# A nanobody against a nuclear transport factor 2 family protein

The target is a nuclear transport factor 2 family protein from Cyclobacteriaceae, possibly a single domain of it: MNQTQKQIASDFSLGNFAEVFEYMADNIRWEIIGEQTLEGKEMVKTHCQNIATYFQSVSTDFKIHQTIEENGKVAIIGLGEFIREGKTVSKISACDVYQFDSENKISSISSYCIEVFKTKNP

The starting nanobody, numbered sequentially rather than by an antibody scheme, is: QVQLQESGGGLVQAGGSLRLSCAVSGITVSEVDLYWYRQAPGKQRELVAIIDSDGDIRYADSAKGRFTISRDNTKNTVYLQMDNLKPEDTAVYYCNAKRLLGIYWGQGTQVTVSS

Predicted starting complex, target first:
Amino acid sequence: MNQTQKQIASDFSLGNFAEVFEYMADNIRWEIIGEQTLEGKEMVKTHCQNIATYFQSVSTDFKIHQTIEENGKVAIIGLGEFIREGKTVSKISACDVYQFDSENKISSISSYCIEVFKTKNP
Amino acid sequence: QVQLQESGGGLVQAGGSLRLSCAVSGITVSEVDLYWYRQAPGKQRELVAIIDSDGDIRYADSAKGRFTISRDNTKNTVYLQMDNLKPEDTAVYYCNAKRLLGIYWGQGTQVTVSS
Repeated sequence: MNQTQKQIASDFSLGNFAEVFEYMADNIRWEIIGEQTLEGKEMVKTHCQNIATYFQSVSTDFKIHQTIEENGKVAIIGLGEFIREGKTVSKISACDVYQFDSENKISSISSYCIEVFKTKNP
Repeated sequence: QVQLQESGGGLVQAGGSLRLSCAVSGITVSEVDLYWYRQAPGKQRELVAIIDSDGDIRYADSAKGRFTISRDNTKNTVYLQMDNLKPEDTAVYYCNAKRLLGIYWGQGTQVTVSS
């Protein structure tokens, strides 16, 4: 089944990475702004697997509240919550910007993550 | 830029102790989940200890009762105190930090325990 750019982008932002791997360009670039940059499909896939493992260990919930698409670009805007022992311990405002190439594959991702709430241990 | 730098490795006789340090810059140790991993030659990297951002601590079975993870927020540094070392503890030890989508590794420090 051929997926739309909006669907592919949403799956990636929601952490449903397995659904997206076939839609990644070989030379994909993922810039996690202020944190790190990942170059190439294998490096991005490995990082996605590490993130998925981490999110299982710390219980996460991400909700998309706005999607903007125009001319091969998609922006996914949402709020992520990190949950421990049934309580929200941090909230992350996120914007992921996707660029698709002419073969309907993601050629770049720019992720902007801003921590808007975090509990501190005394 | 986030950097993790391990130190404190070396050669020690069985039964001895070492304290590993991980100096962290570019991110605050009290705001991230912090890990010690190790990798012996020919083996997969394995978890040793965790101190999460809430301060909760967990150990692998191989480390319980012998190793202690701690952090010093004023020095922005994470420690692994290793006591009663055994030859099977010989490995490269790695400091690791995870926050949001970021995953950061140090270069590792060699620990060698002679019989």

All structures and binding effects here are computed, not measured.

## Positions across the three CDR loops

Round 1 changes the binder's R to Y at position 58 (CDR2) and L to V at position 100 (CDR3). The starting design has no reliable pose, so neither old residue has known contacts. If both mutations are introduced, binding is predicted to improve, and the variant becomes the baseline, the best design so far. Y58 rests against target R84, and V100 against target I92 and C113. Either mutation could be responsible.

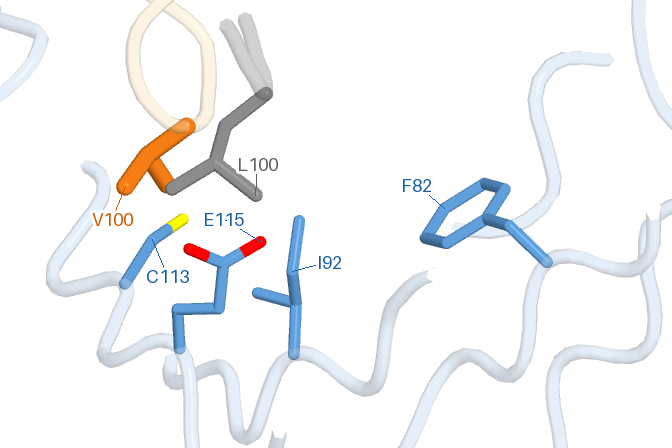
L to V at position 100 (old side chain gray, new orange), with target I92, C113 and E115 in blue. Only one of the repeated predictions is pictured each time, with dashes for its possible hydrogen bonds; some don't hold up in repeat predictions, and the text doesn't count them.

Round 2 changes S to Q at position 30 (CDR1) and Y to D at position 58. S30 has no steady contact, while Y58 lies against target R84. Next to the baseline, this variant is predicted to bind far worse and is dropped. No dependable pose remains. Losing the ring beside R84 is a plausible cause, though Q30 may contribute.

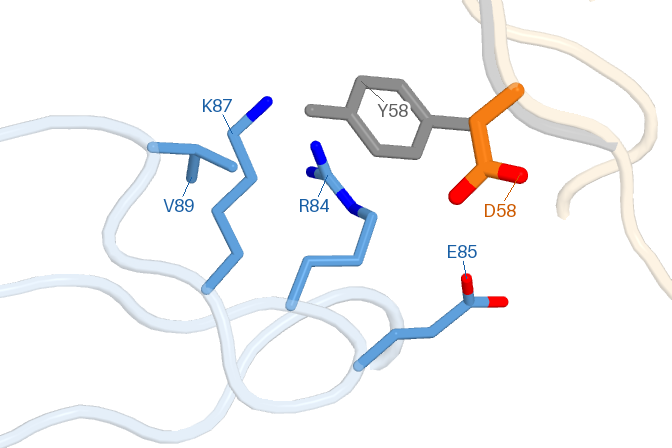
Y to D at position 58, laid onto the baseline's pose, with target R84 and E85.

Round 3 changes D to Q at position 33 (CDR1), where the aspartate forms a salt bridge with target K118. The prediction: a better binder, and a new baseline. Q33 touches target Y54 and hydrogen bonds to it and to the backbone of target V89. Binder Y35 gains a hydrogen bond to target R84, and binder D52 and D54 gain salt bridges with target R84 and K87. The longer, neutral amide appears to let the neighboring residues settle into place.

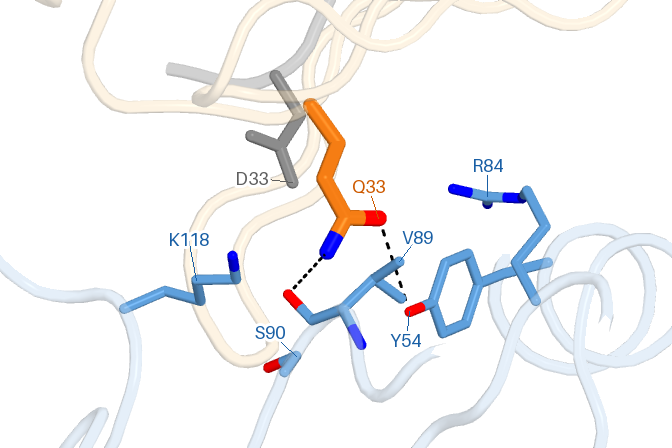
D to Q at position 33, with target Y54, V89 and K118.

Round 4 changes I to F at position 50 (CDR2), which leans on target R84. If this mutation is introduced, binding is expected to weaken sharply, so I50 stays. The variant has no reliable pose, perhaps because the ring crowds R84 and its other partners.

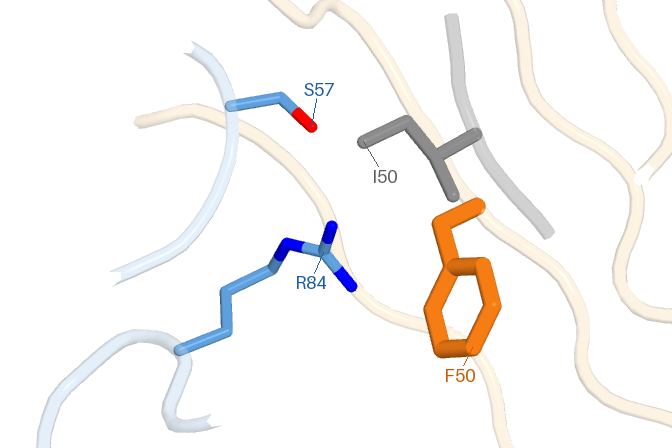
I to F at position 50, with target S57 and R84.

## CDR3 and its surroundings

Round 5 changes R to Y at position 99 and L to N at position 101. R99 forms a salt bridge with target E35. L101 touches target I32 and C113, and its backbone hydrogen bonds to target H47. Compared with the baseline, the variant is predicted to bind far worse and is discarded. Its pose is uncertain. A charge pair and a hydrophobic side chain disappear together, so their costs cannot be separated.

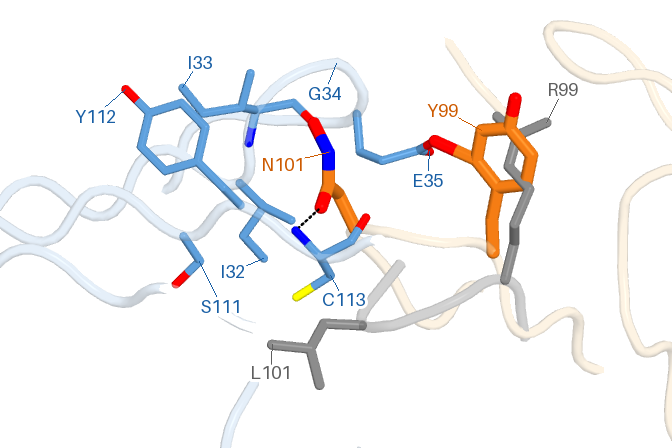
R to Y at position 99 and L to N at position 101, with target I32, E35 and C113.

Round 6 changes G to A at position 102, where glycine only grazes target E35 and Q36. The computed result: a better binder, which becomes the baseline. A102 sits against both residues, and binder V100 gains contact with target E35 and E115. The methyl group probably fills a small gap and may also stiffen the loop.

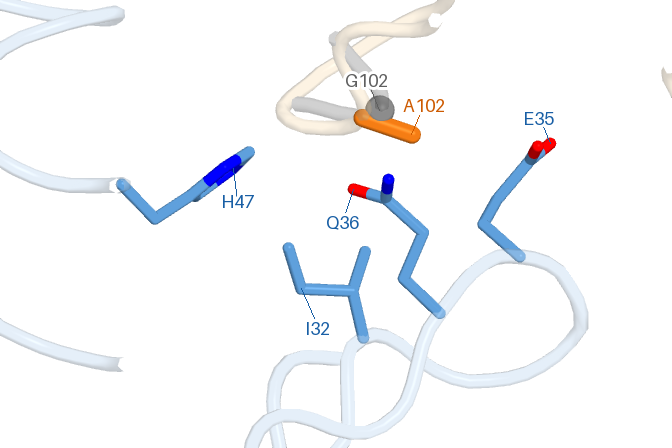
G to A at position 102, with target E35 and Q36.

Round 7 changes V to F at position 100, where valine touches target E35, I92, C113 and E115. With this mutation, binding is predicted to weaken, and V100 stays. F100 keeps all these contacts except E35. Binder D56 now meets target K87, but binder Y37 leaves target T53. The extra bulk seems to shift the binder without finding new partners of its own.

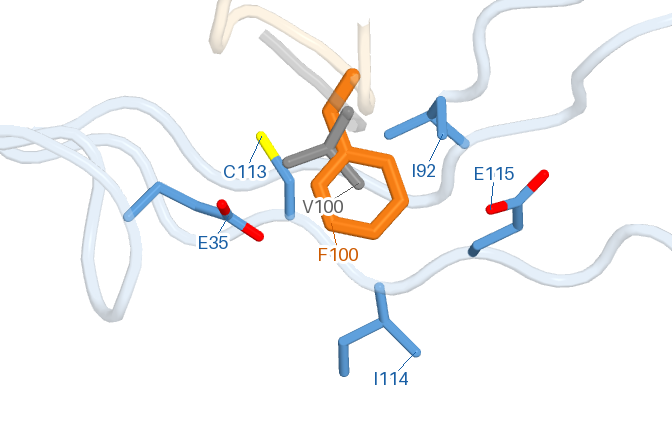
V to F at position 100, with target E35, I92, C113 and E115.

Round 8 changes S to T at position 30, Q to D at 33, V to L at 100 and I to M at 103. S30 has no steady partner, Q33 bonds to target Y54, and V100 has the contacts just described. I103 touches target H47, N50 and I51, with a backbone hydrogen bond to target Q36. Next to the baseline, the variant is expected to bind worse and is set aside. D33 returns to target K118, L100 loses target E35, and M103 trades target I51 for Y54. Binder Y35 and D54 lose the bonds gained in round 3, which points to D33 without isolating it.

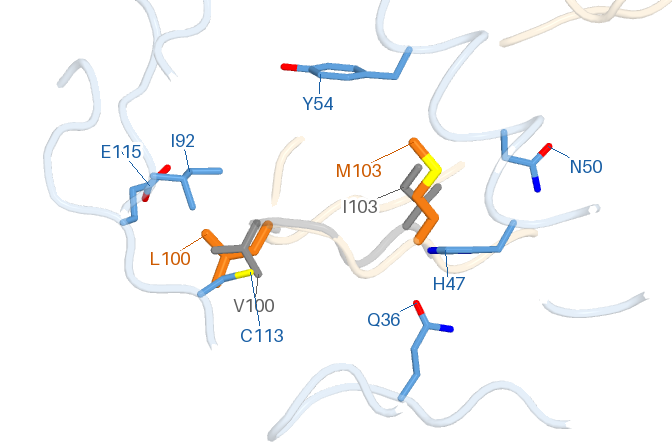
V to L at position 100 and I to M at position 103, with target H47, N50, Y54 and I92.

Round 9 changes A to F at position 102, which sits against target E35 and Q36. The prediction: a far worse binder, so A102 stays. F102 merely brushes target E35 and H47. Binder W105 gains a hydrogen bond to target N50, but binder R99 and V100 no longer pack against E35. This site apparently has room for a methyl group but not a ring.

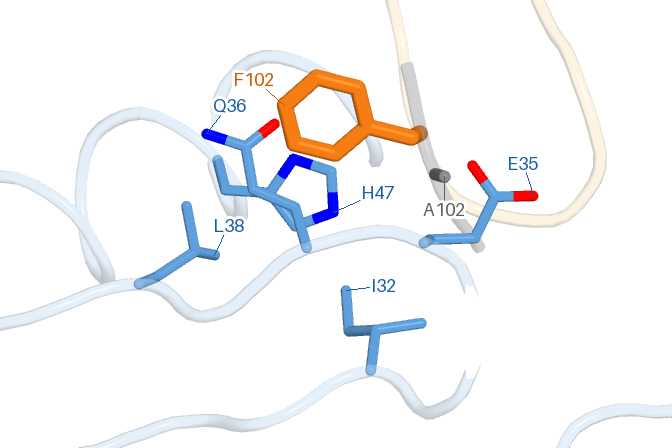
A to F at position 102, with target E35, Q36 and H47.

## Loop positions in and beside the interface

Round 10 changes D to E at position 54 (CDR2), the salt bridge partner of target K87. If this mutation is introduced, modelled binding weakens greatly, and D54 is retained. No reliable pose is found. Since the charge is unchanged, the side chain's length or its effect on the loop's shape probably matters.

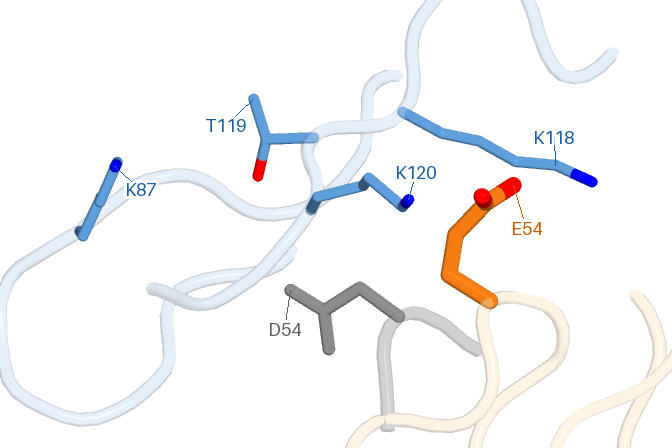
D to E at position 54, with target K87 and T119.

Round 11 changes S to T at position 30, L to V at 34, K to I at 98 and V to G at 100. S30 and L34 have no steady target contacts, K98 lies against target Y54, and V100 touches target E35, I92, C113 and E115. Against the baseline, the variant is predicted to bind better, and all four mutations are carried forward.

T30 and V34 still have no steady partners, I98 keeps the Y54 contact, and G100 only skims I92. Binder Q33 and Y35 gain hydrogen bonds to target R84 and S57, respectively, while some contacts with target E35 and T53 are lost. Isoleucine may suit the tyrosine ring, and glycine may let the loop relax, but no single mutation can be credited.

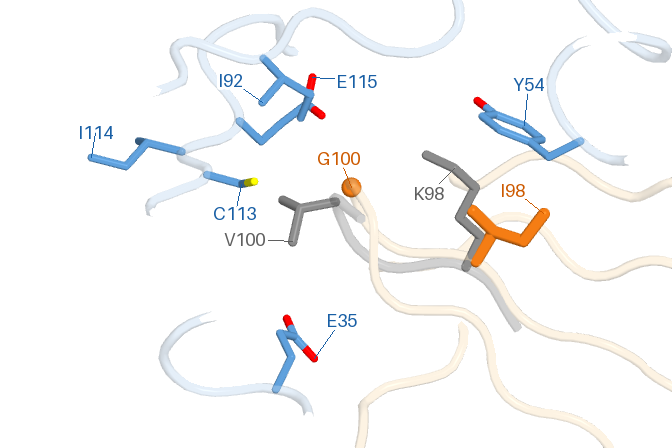
K to I at position 98 and V to G at position 100, with target Y54, I92 and C113.

Round 12 changes E to A at position 31 (CDR1), which has no steady target contact. The prediction: essentially no change in binding, so the baseline stands. A31 finds no partner either.

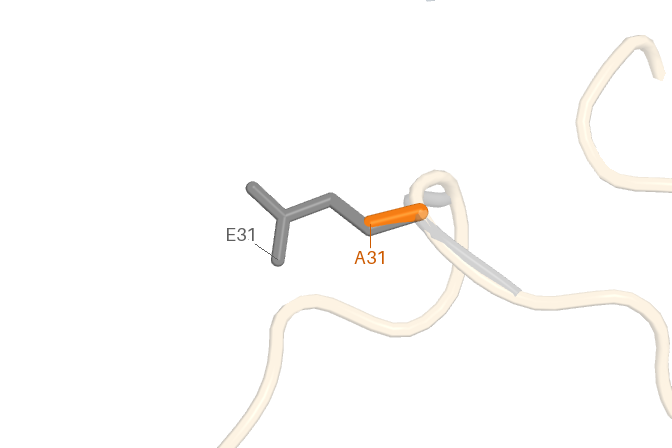
E to A at position 31, with no target residue close enough to draw.

Round 13 changes T to S at position 28, another CDR1 residue without a steady partner. If this mutation is introduced, binding is expected to stay about the same, and T28 is kept. S28 likewise stays clear of the target.

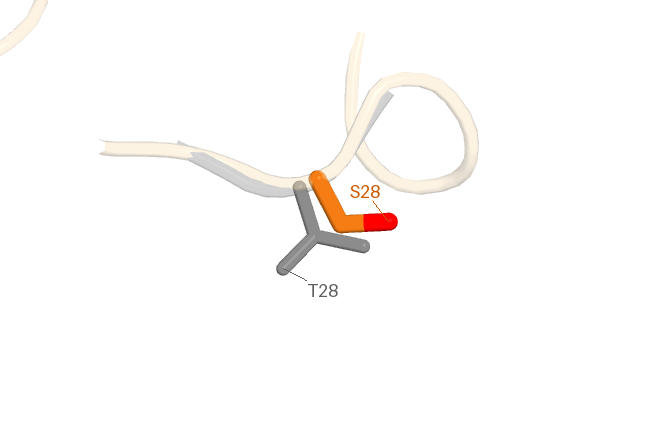
T to S at position 28, with no target residue nearby.

Round 14 combines T to S at position 28 with E to A at position 31, both outside the contact surface. Next to the baseline, the variant is predicted to bind about equally well and is not adopted. Neither new residue engages the target, and binder Q33 loses its hydrogen bond to target R84 at no evident cost.

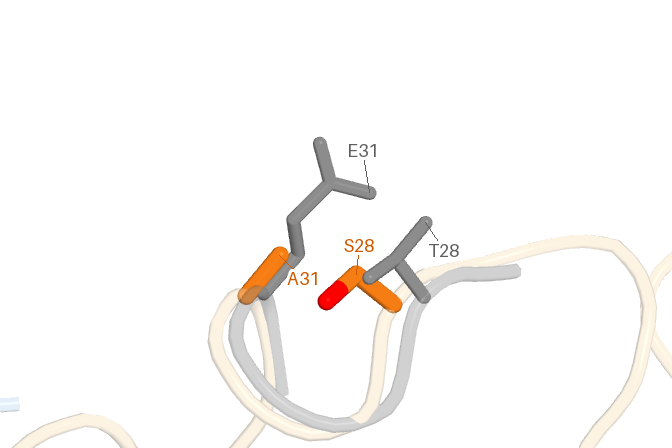
T to S at position 28 and E to A at position 31, with no target residue in range.

## CDR2 and CDR3 at the target's charged residues

Round 15 changes D to Y at position 52, D to E at 56, L to Y at 101 and Y to N at 104. D52 and D56 form salt bridges with target R84 and K87, respectively. L101 nestles against target I32, I51 and C113, while Y104 hydrogen bonds to target E35 and touches Q36. The computed result: a far worse binder, which is dropped. There is no dependable pose, and with four contact residues altered, the cause cannot be assigned.

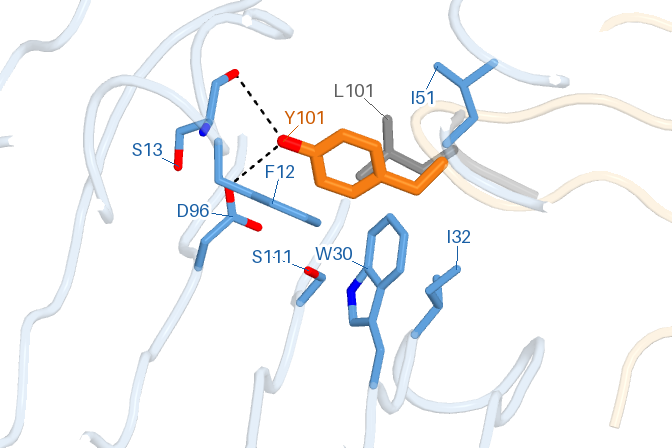
L to Y at position 101, with target W30, I32 and I51.

Round 16 changes I to D at position 50, which rests on target R84. With this mutation, binding is predicted to weaken greatly, so I50 stays. D50 does form a salt bridge with R84, but binder Q33 loses its contacts with target Y54 and R84, and binder D61 comes close to the like-charged target E85. Taken with round 4, this suggests that the site prefers a medium-sized aliphatic side chain.

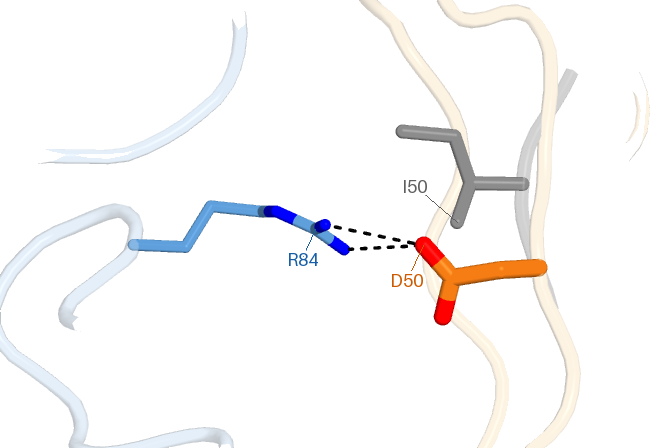
I to D at position 50, with target R84.

Round 17 changes R to K at position 99, the salt bridge partner of target E35. Next to the baseline, the variant is expected to bind about equally well, and R99 remains. K99 keeps the salt bridge and also packs against E35, so either long, positive side chain seems to serve.

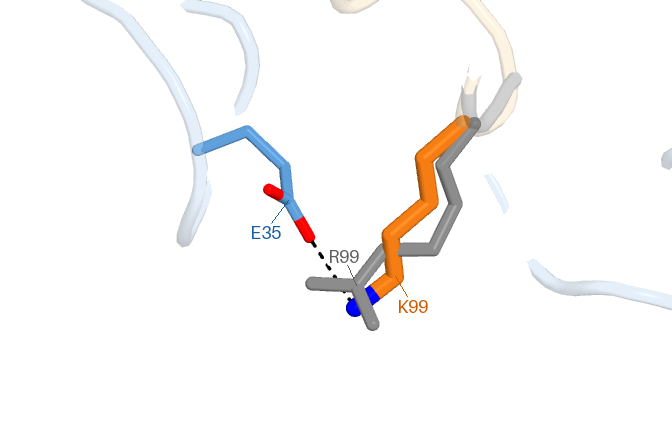
R to K at position 99, with target E35.

## The interface as a whole

The best design comes from round 11. It has a confidently modelled interface and is predicted to bind far better than the starting nanobody: QVQLQESGGGLVQAGGSLRLSCAVSGITVTEVQVYWYRQAPGKQRELVAIIDSDGDIYYADSAKGRFTISRDNTKNTVYLQMDNLKPEDTAVYYCNAIRGLAIYWGQGTQVTVSS

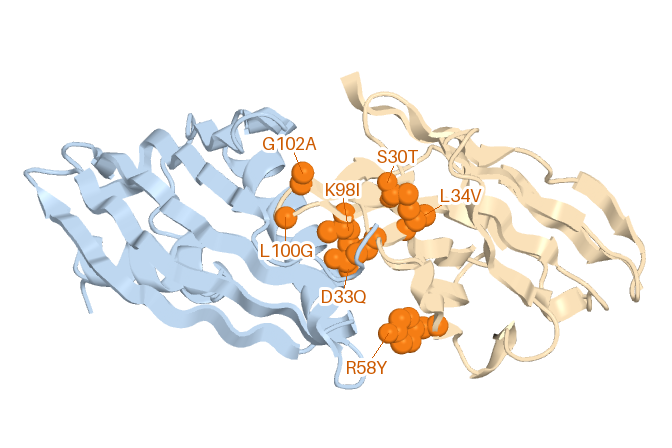
The final complex, with the target pale blue, the binder pale orange and side chains that differ from the start as orange spheres.

Around target Y54, S57 and R84, the predictions favor a neutral amide at binder position 33 and an aliphatic isoleucine at 50, supported by Y35, Y58 and I98. Binder D52, D54 and D56 pair with target R84 and K87, and at 54 even glutamate is disfavored.

In CDR3, the favored designs have a positive charge at 99 for target E35, hydrophobic L101 and I103 against target I32, I51 and H47, and Y104 beside target E35 and Q36. Position 102 does best with alanine, and the better designs keep 100 small. Positions 28 and 31 tolerate the changes tried.

The predictions argue against phenylalanine at 50, 100 or 102, and against aspartate at 33 or 50, where a new salt bridge comes at the expense of neighboring contacts.